# Fitting a minibinder to an actinomycete oxidase domain

The surface this binder covered ran from a patch of strands and loops onto neighbouring helices, mixing exposed aromatic and aliphatic side chains with charged ones. It belongs to a pyridoxamine 5'-phosphate oxidase N-terminal domain-containing protein from Actinomycetes.

Target sequence: MTLSTREREQFLAEPHIGALSVVERPDRAPLTVPIWYQYTPGGELWVRTGPDSRKARAIRSAGRFSLMVQRTEPTVRYVSVEGPVTRTAPDSHELSWEMAARYLPEDQVAAFVEYDRTRLGEHFVLYMRPEHWVAADLGSF

Starting minibinder, 94 residues: SNMFKDMDVYELFAFIHLILEYGFHLNPNLPKKIKKALARIMVEGILYKFGGPDGGKIAKEYEKKIFEAIDQDATADEIHDLLFELVVKLGDAN

Predicted complex (target, then binder):
């Protein structure tokens, strides 16, 4: 079954675990890693990363990446998007909080954000414009 | 070699979430020996990213707590909460 534009954007906006893929070398299969991401319907998808991570270097070189999400309940569904990186931004308390609040219980967010800022090194944010979508709902199994 | 040295914290937490989802939530009857092996991996990753010089003792204490919780059929959410307590304890120790 196909998903409408609204359905695929709403699914991507839910806090699923992303599978990020990026071409590292043209003669190799893409680098693929699990990651937290943020997306608001109609907007850009973004991730936080260390400035010297393997994924950050690959994304900087390729200028684009893809991200897929899925679920198995109540129906089997996936959404995959890919597009160009449109900008980068320095990390901030607001962005760190926004990401942590998607994936962590409310009472854990403040501690995570504090340790992220003080102990885990410098981070930055990559924004991607979703251009090409692949999505399906396979129903209940 | 340390599998965690190439992970940033956002990959680590996504990885932990996947282990909790597939190893605990979706597979509640997974053998406890396997759940404990998965828990050890998650504790090691947290220690690597959040630990300081004295973190190993704290991590060993939390590994024991998590193993006991697994023996009592802890949910994925309960294991998550213990792992997050470890994060806080390692952060406070430094």

Every structure and binding outcome here was predicted by computer, and none was measured. Each mutant was built from the current lead, initially the starting design, and compared with it. All substitutions were in the binder.

## 1. His80→Leu/Val87→Leu

On binder helix 4, His80 rested on target Pro105 and hydrogen-bonded to Gln108, while Val87 grazed target Tyr115. The mutant underperformed in silico. Leu87 engaged Tyr115, but Leu80 could not keep the hydrogen bond, a loss that may have outweighed the gain.

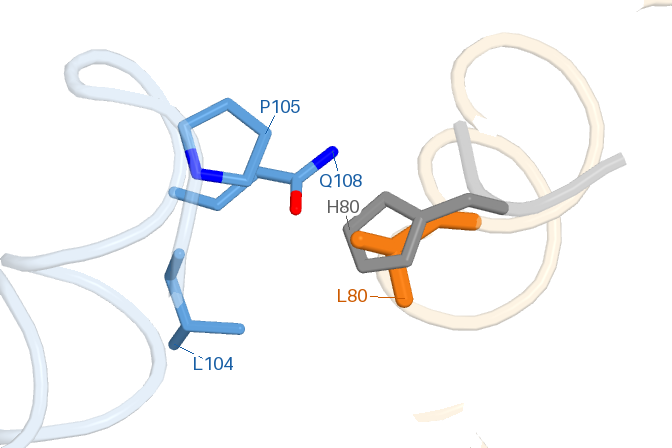
His80→Leu near target Leu104, Pro105 and Gln108, with the old side chain gray, the new one orange and target residues blue. Here and below, any dashes link polar atoms that lie close in one sampled model; the discussion ignores those that don't recur across predictions.

## 2. His17→Gln/Gly91→Met

His17, on helix 1, touched target Ile17, and the backbone of Gly91, on helix 4, hydrogen-bonded to target Arg119. This pair was predicted to strengthen binding greatly, making it the current lead. Gln17 kept the old contact, lay against target Trp36, and hydrogen-bonded to both Trp36 and the Tyr103 backbone. Met91 gave up glycine's bond but covered target Tyr115. Either substitution, or both, could explain the gain.

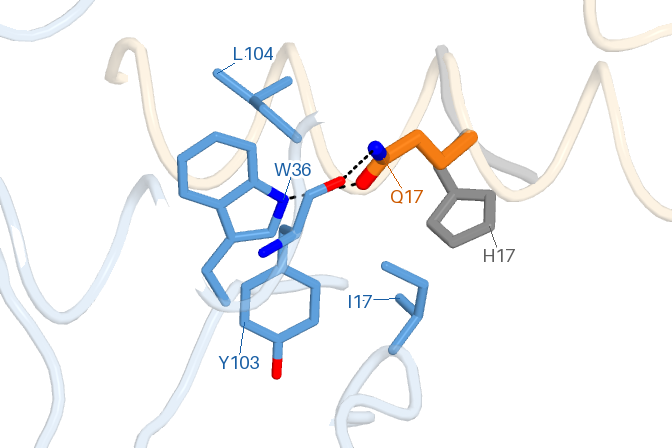
His17→Gln with target Ile17, Trp36, Tyr103 and Leu104.

## 3. Phe13→Gly/Gln17→Phe/Leu26→Met

Along helix 1, Phe13 nestled against target Trp36, Leu104 and Phe112, Gln17 held its hydrogen bonds, and Leu26 skimmed target Thr72 and Glu73. Predicted binding weakened sharply. The binder could not be placed reliably, plausibly because glycine removed a large hydrophobic anchor and loosened the helix.

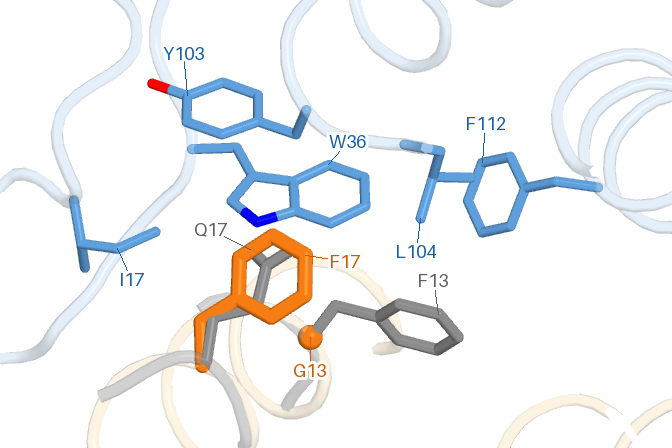
Gln17→Phe and Phe13→Gly with target Ile17, Trp36, Tyr103, Leu104 and Phe112.

## 4. His80→Asp/Met91→Gly/Asn94→Gln

His80 met target Pro105 and Gln108, Met91 covered target Tyr115, and the terminal Asn94 had no stable partner. The result was a poorer predicted binder. Gln94 hydrogen-bonded to target Arg119, but Asp80 and Gly91 hardly reached the surface, and binder Asp81 lost its bond to Gln108. The shorter side chains probably sacrificed too much packing.

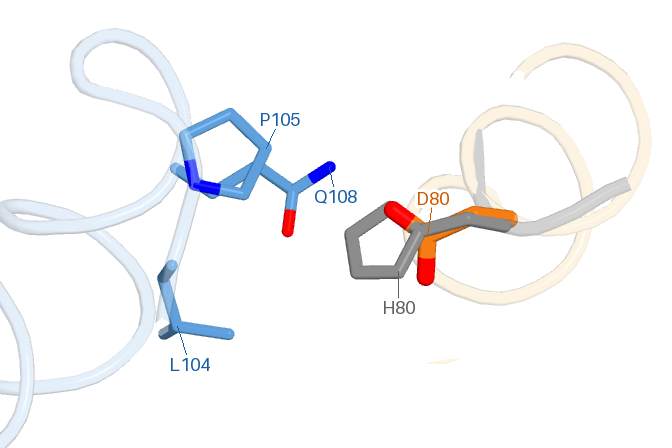
His80→Asp with target Leu104, Pro105 and Gln108.

## 5. Lys5→Glu/His80→Trp/Asn94→Gln

Loop residues Lys5 and Asn94 made no lasting contact, whereas His80 engaged target Pro105 and Gln108. This mutant outperformed the current lead in silico and replaced it. Trp80 kept both partners and added target Leu104, Gln94 bonded to target Arg119, and Glu5 stayed free. Tryptophan offers a broader ring while still donating a hydrogen bond, which may have helped, though its effect was not isolated.

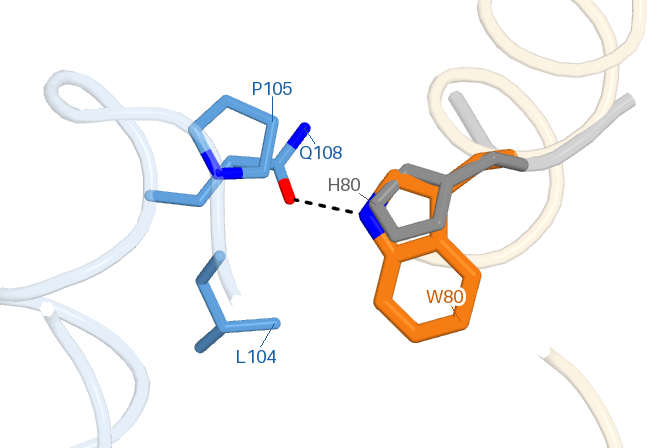
His80→Trp with target Leu104, Pro105 and Gln108.

## 6. Ala14→Ser/Phe15→Tyr/Leu26→Ile

On helix 1, Ala14 tucked against target Ile17, Pro34 and Ile35, Phe15 brushed Pro34, and Leu26 now leaned on target Glu73. The substitutions were predicted to weaken binding. Ser14 added hydrogen bonds to the target backbone at Ile35 and Trp36, Tyr15 remained peripheral, and Ile26 lost Glu73. Perhaps the new bonds did not repay the cost of burying a hydroxyl.

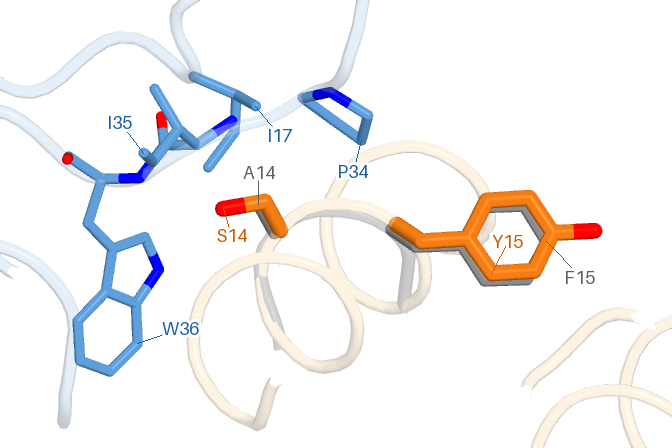
Ala14→Ser and Phe15→Tyr with target Ile17, Pro34, Ile35 and Trp36.

## 7. Phe13→Trp/Gln17→Phe

Phe13 and Gln17 shared target Trp36, with the glutamine also bonding to the target's Tyr103 backbone. Predicted binding was about unchanged, and the current lead stayed. Trp13 retained target Trp36 and Phe112, while Phe17 spread across target Ile17, Trp36, Tyr103 and Leu104. Extra hydrophobic contact may have offset the lost hydrogen bonds.

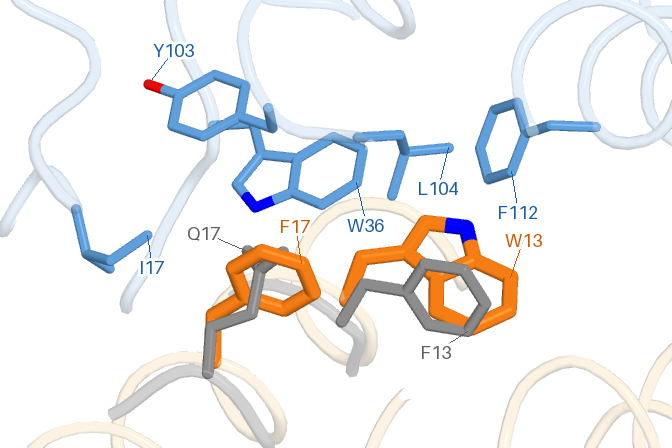
Gln17→Phe and Phe13→Trp with target Ile17, Trp36, Tyr103, Leu104 and Phe112.

## 8. Trp80→His/Met91→Pro/Gln94→Asn

Trp80 touched target Leu104, Pro105 and Gln108, Met91 lay on target Tyr115 and Arg119, and Gln94 bonded to that arginine. In silico, the mutant underperformed badly. His80 lost Leu104, Pro91 scarcely reached Arg119, and Asn94 let go. Beyond undoing two earlier substitutions, the change introduced a proline that probably disturbed helix 4.

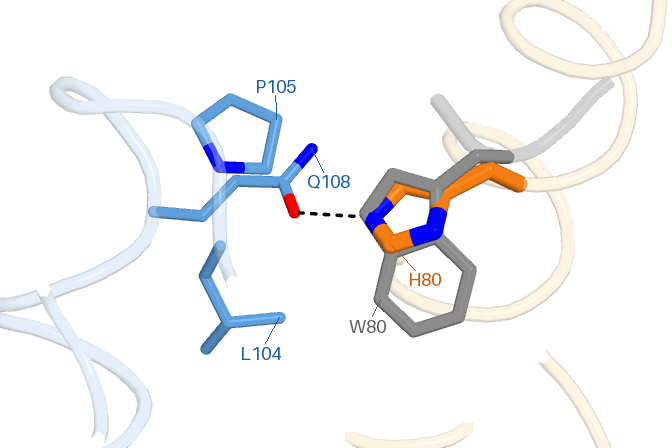
Trp80→His with target Leu104, Pro105 and Gln108.

## 9. Tyr10→His/Gln17→Ile/Asp81→Val

Tyr10, on helix 1, hydrogen-bonded to target Arg48, Asp116 and His123. Gln17 bonded to target Trp36 and Tyr103, and Asp81 to target Gln108. This was a far poorer predicted binder. His10 kept most partners but missed Asp116, and Ile17 and Val81 offered only nonpolar contact. Losing hydrogen bonds across the interface likely added up.

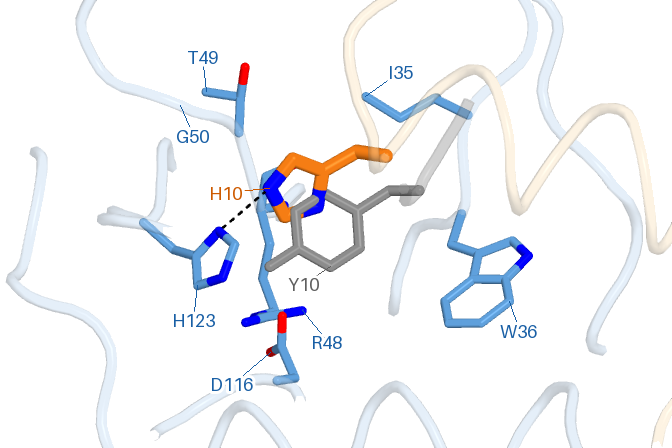
Tyr10→His with target residues including Arg48, Thr49, Asp116 and His123.

## 10. Leu26→Ile/Phe84→Leu

Leu26 touched target Glu73, and Phe84, on helix 4, sat against target Gln108, Ala111 and Phe112. Modelled binding fell steeply. Leu84 touched target Pro105 and Gln108 but left Ala111 and Phe112, and Ile26 again lost Glu73. Since mutant 6 carried Ile26 with a milder setback, the missing ring was the likelier cause.

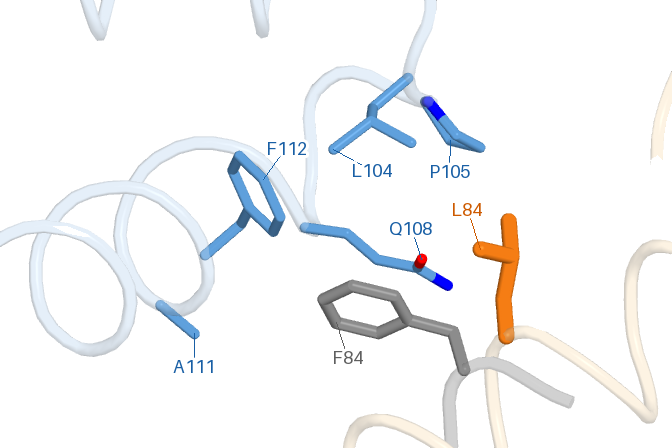
Phe84→Leu with target Leu104, Pro105, Gln108, Ala111 and Phe112.

## 11. Tyr10→Lys/Phe13→Ser

Tyr10 occupied the polar site around target Arg48, and Phe13 the hydrophobic patch around target Trp36. Replacing both was predicted to weaken binding severely. No dependable bound arrangement emerged. Lysine may have been repelled by Arg48, and serine could hardly fill the space of a phenyl ring.

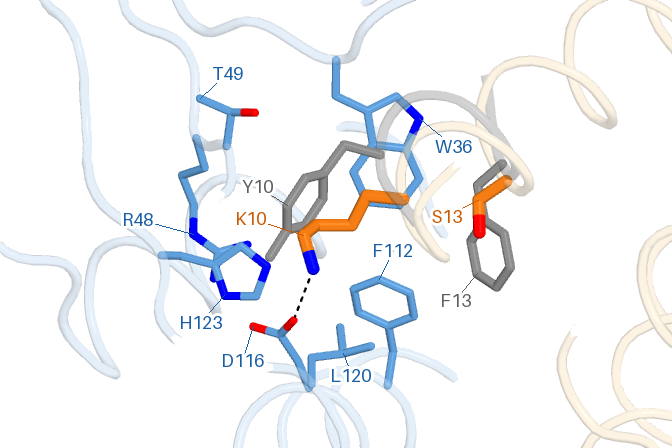
Tyr10→Lys and Phe13→Ser with target residues including Trp36, Arg48, Phe112 and Asp116.

## 12. Glu21→Lys/Leu26→Asn/Met91→Gly

Glu21, on helix 1, had no regular partner, Leu26 met target Glu73, and Met91 spanned target Tyr115 and Arg119. The mutant was a poorer predicted binder. Lys21 remained unengaged, Asn26 only grazed target Thr72, and Gly91 made just a backbone bond to Tyr115. As in mutant 4, lost packing was a plausible cause.

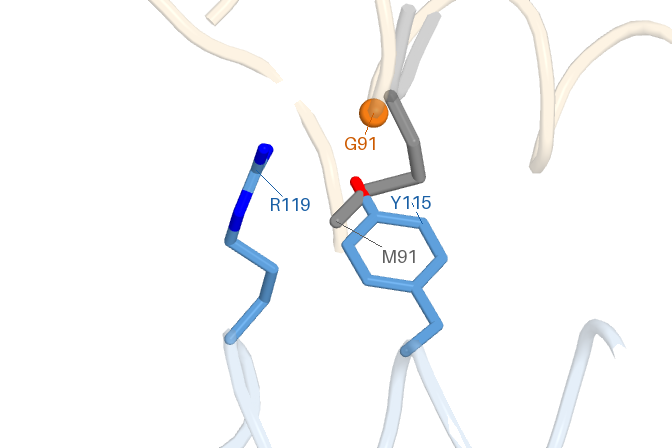
Met91→Gly with target Tyr115 and Arg119.

## 13. Leu18→Tyr/Phe50→His

Leu18, on helix 1, contacted target Ile17, and Phe50, on helix 2, contacted target Leu120. The pair underperformed in silico. Tyr18 kept its partner, but His50 switched to packing and hydrogen bonding with target Tyr115, and binder Met91 stopped resting on target Arg119. Giving up the nonpolar contact with Leu120 may have been costly.

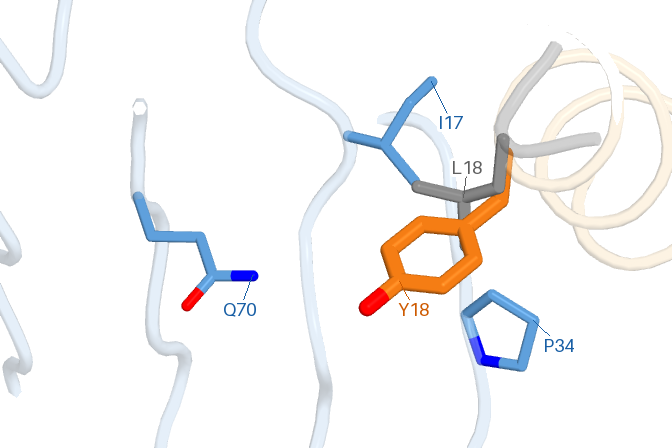
Leu18→Tyr with target Ile17, Pro34 and Gln70.

## 14. Asp8→Leu/Glu11→Ile/Met91→Trp

Asp8, in a loop, and Glu11, on helix 1, both formed salt bridges with target Lys55, while Met91 lay on target Tyr115 and Arg119. Predicted binding became much weaker. The complex was too uncertain to read contacts from. Removing both of the lysine's acidic partners was a likely reason, although the bulky Trp91 could also have contributed.

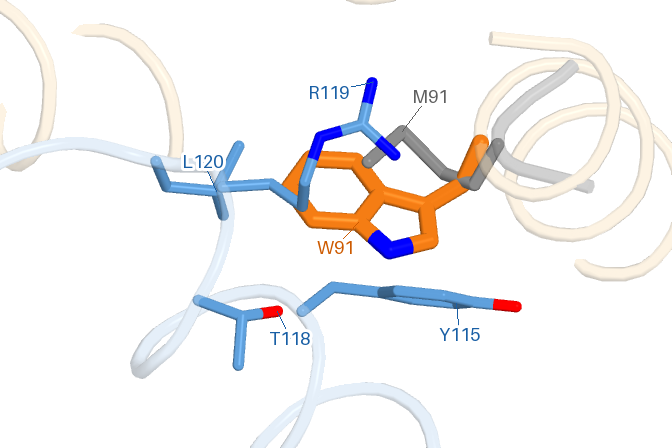
Met91→Trp laid onto the earlier design's pose, with target Tyr115, Thr118, Arg119 and Leu120.

## 15. Tyr10→Glu/Leu18→Ser

Tyr10 linked target Arg48, Asp116 and His123, and Leu18 rested on target Ile17. These substitutions were predicted to weaken binding. Glu10 formed a salt bridge with Arg48 and bonded to His123, but sat near the negative Asp116, while Ser18 almost lost contact. Repulsion and thinner packing probably outweighed the new bridge.

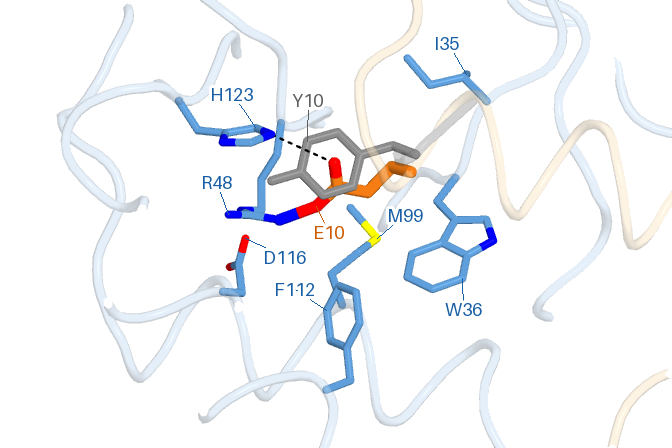
Tyr10→Glu with target residues including Trp36, Arg48, Asp116 and His123.

## 16. Phe13→Tyr/Ala14→Val/Met91→Leu

Phe13 met target Trp36, Leu104 and Phe112, Ala14 fitted against target Ile17, Pro34 and Ile35, and Met91 reached target Tyr115 and Arg119. The mutant underperformed by a wide margin in silico. Tyr13 kept its partners, Val14 traded Ile17 for Trp36, and Leu91 lost Arg119. Binder Asp8 also lost its salt bridge, hinting that the branched valine may have shifted helix 1.

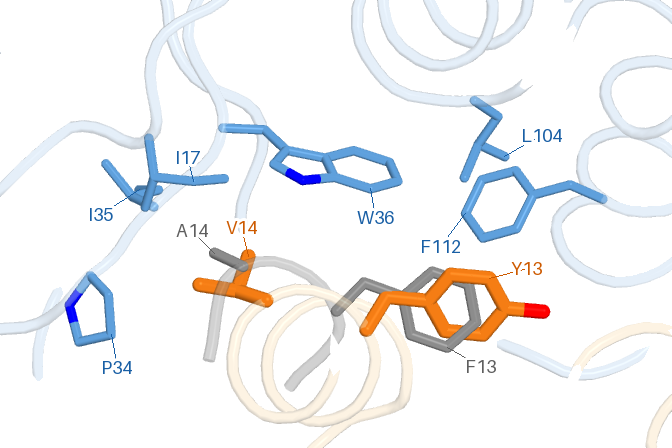
Ala14→Val and Phe13→Tyr with target Ile17, Pro34, Ile35, Trp36, Leu104 and Phe112.

## What this target wants from a binder

Mutant 5 was the best design overall, carrying Lys5→Glu/His17→Gln/His80→Trp/Gly91→Met/Asn94→Gln. It was a far better predicted binder than the starting design, with a confidently modelled interface.

Final sequence: SNMFEDMDVYELFAFIQLILEYGFHLNPNLPKKIKKALARIMVEGILYKFGGPDGGKIAKEYEKKIFEAIDQDATADEIWDLLFELVVKLMDAQ

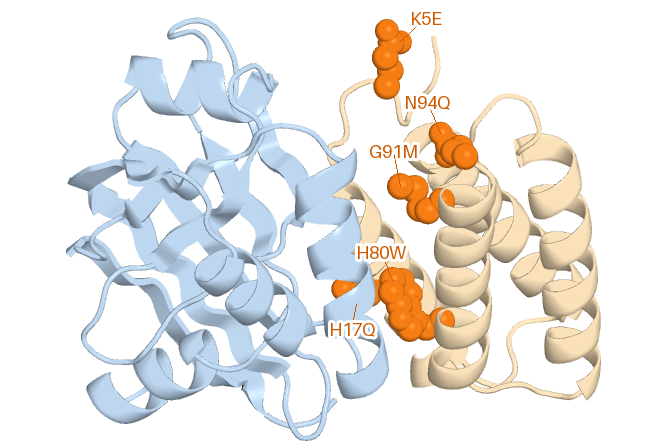
The final complex, with the target pale blue, the binder pale orange and side chains that differ from the start as orange spheres.

Because substitutions always came in groups, preferences at single positions are inferences. Around binder helix 1, the predictions favored acids at 8 and 11 facing target Lys55, tyrosine at 10 between target Arg48 and Asp116, an aromatic ring at 13 and a small alanine at 14. Glutamine suited position 17, although phenylalanine was tolerated there alongside Trp13. Nonpolar side chains at 18, 26 and 50 supplied further packing.

On helix 4, the predictions favored tryptophan at 80 and aspartate at 81, both bonding to target Gln108, and phenylalanine at 84 against target Ala111 and Phe112. Methionine at 91 reached target Tyr115 and Arg119, with the terminal glutamine also bonding to that arginine.

They argued against shrinking the aromatic anchors, removing the acid pair, placing a charge at 10, enlarging 14, or putting glycine or proline at 91.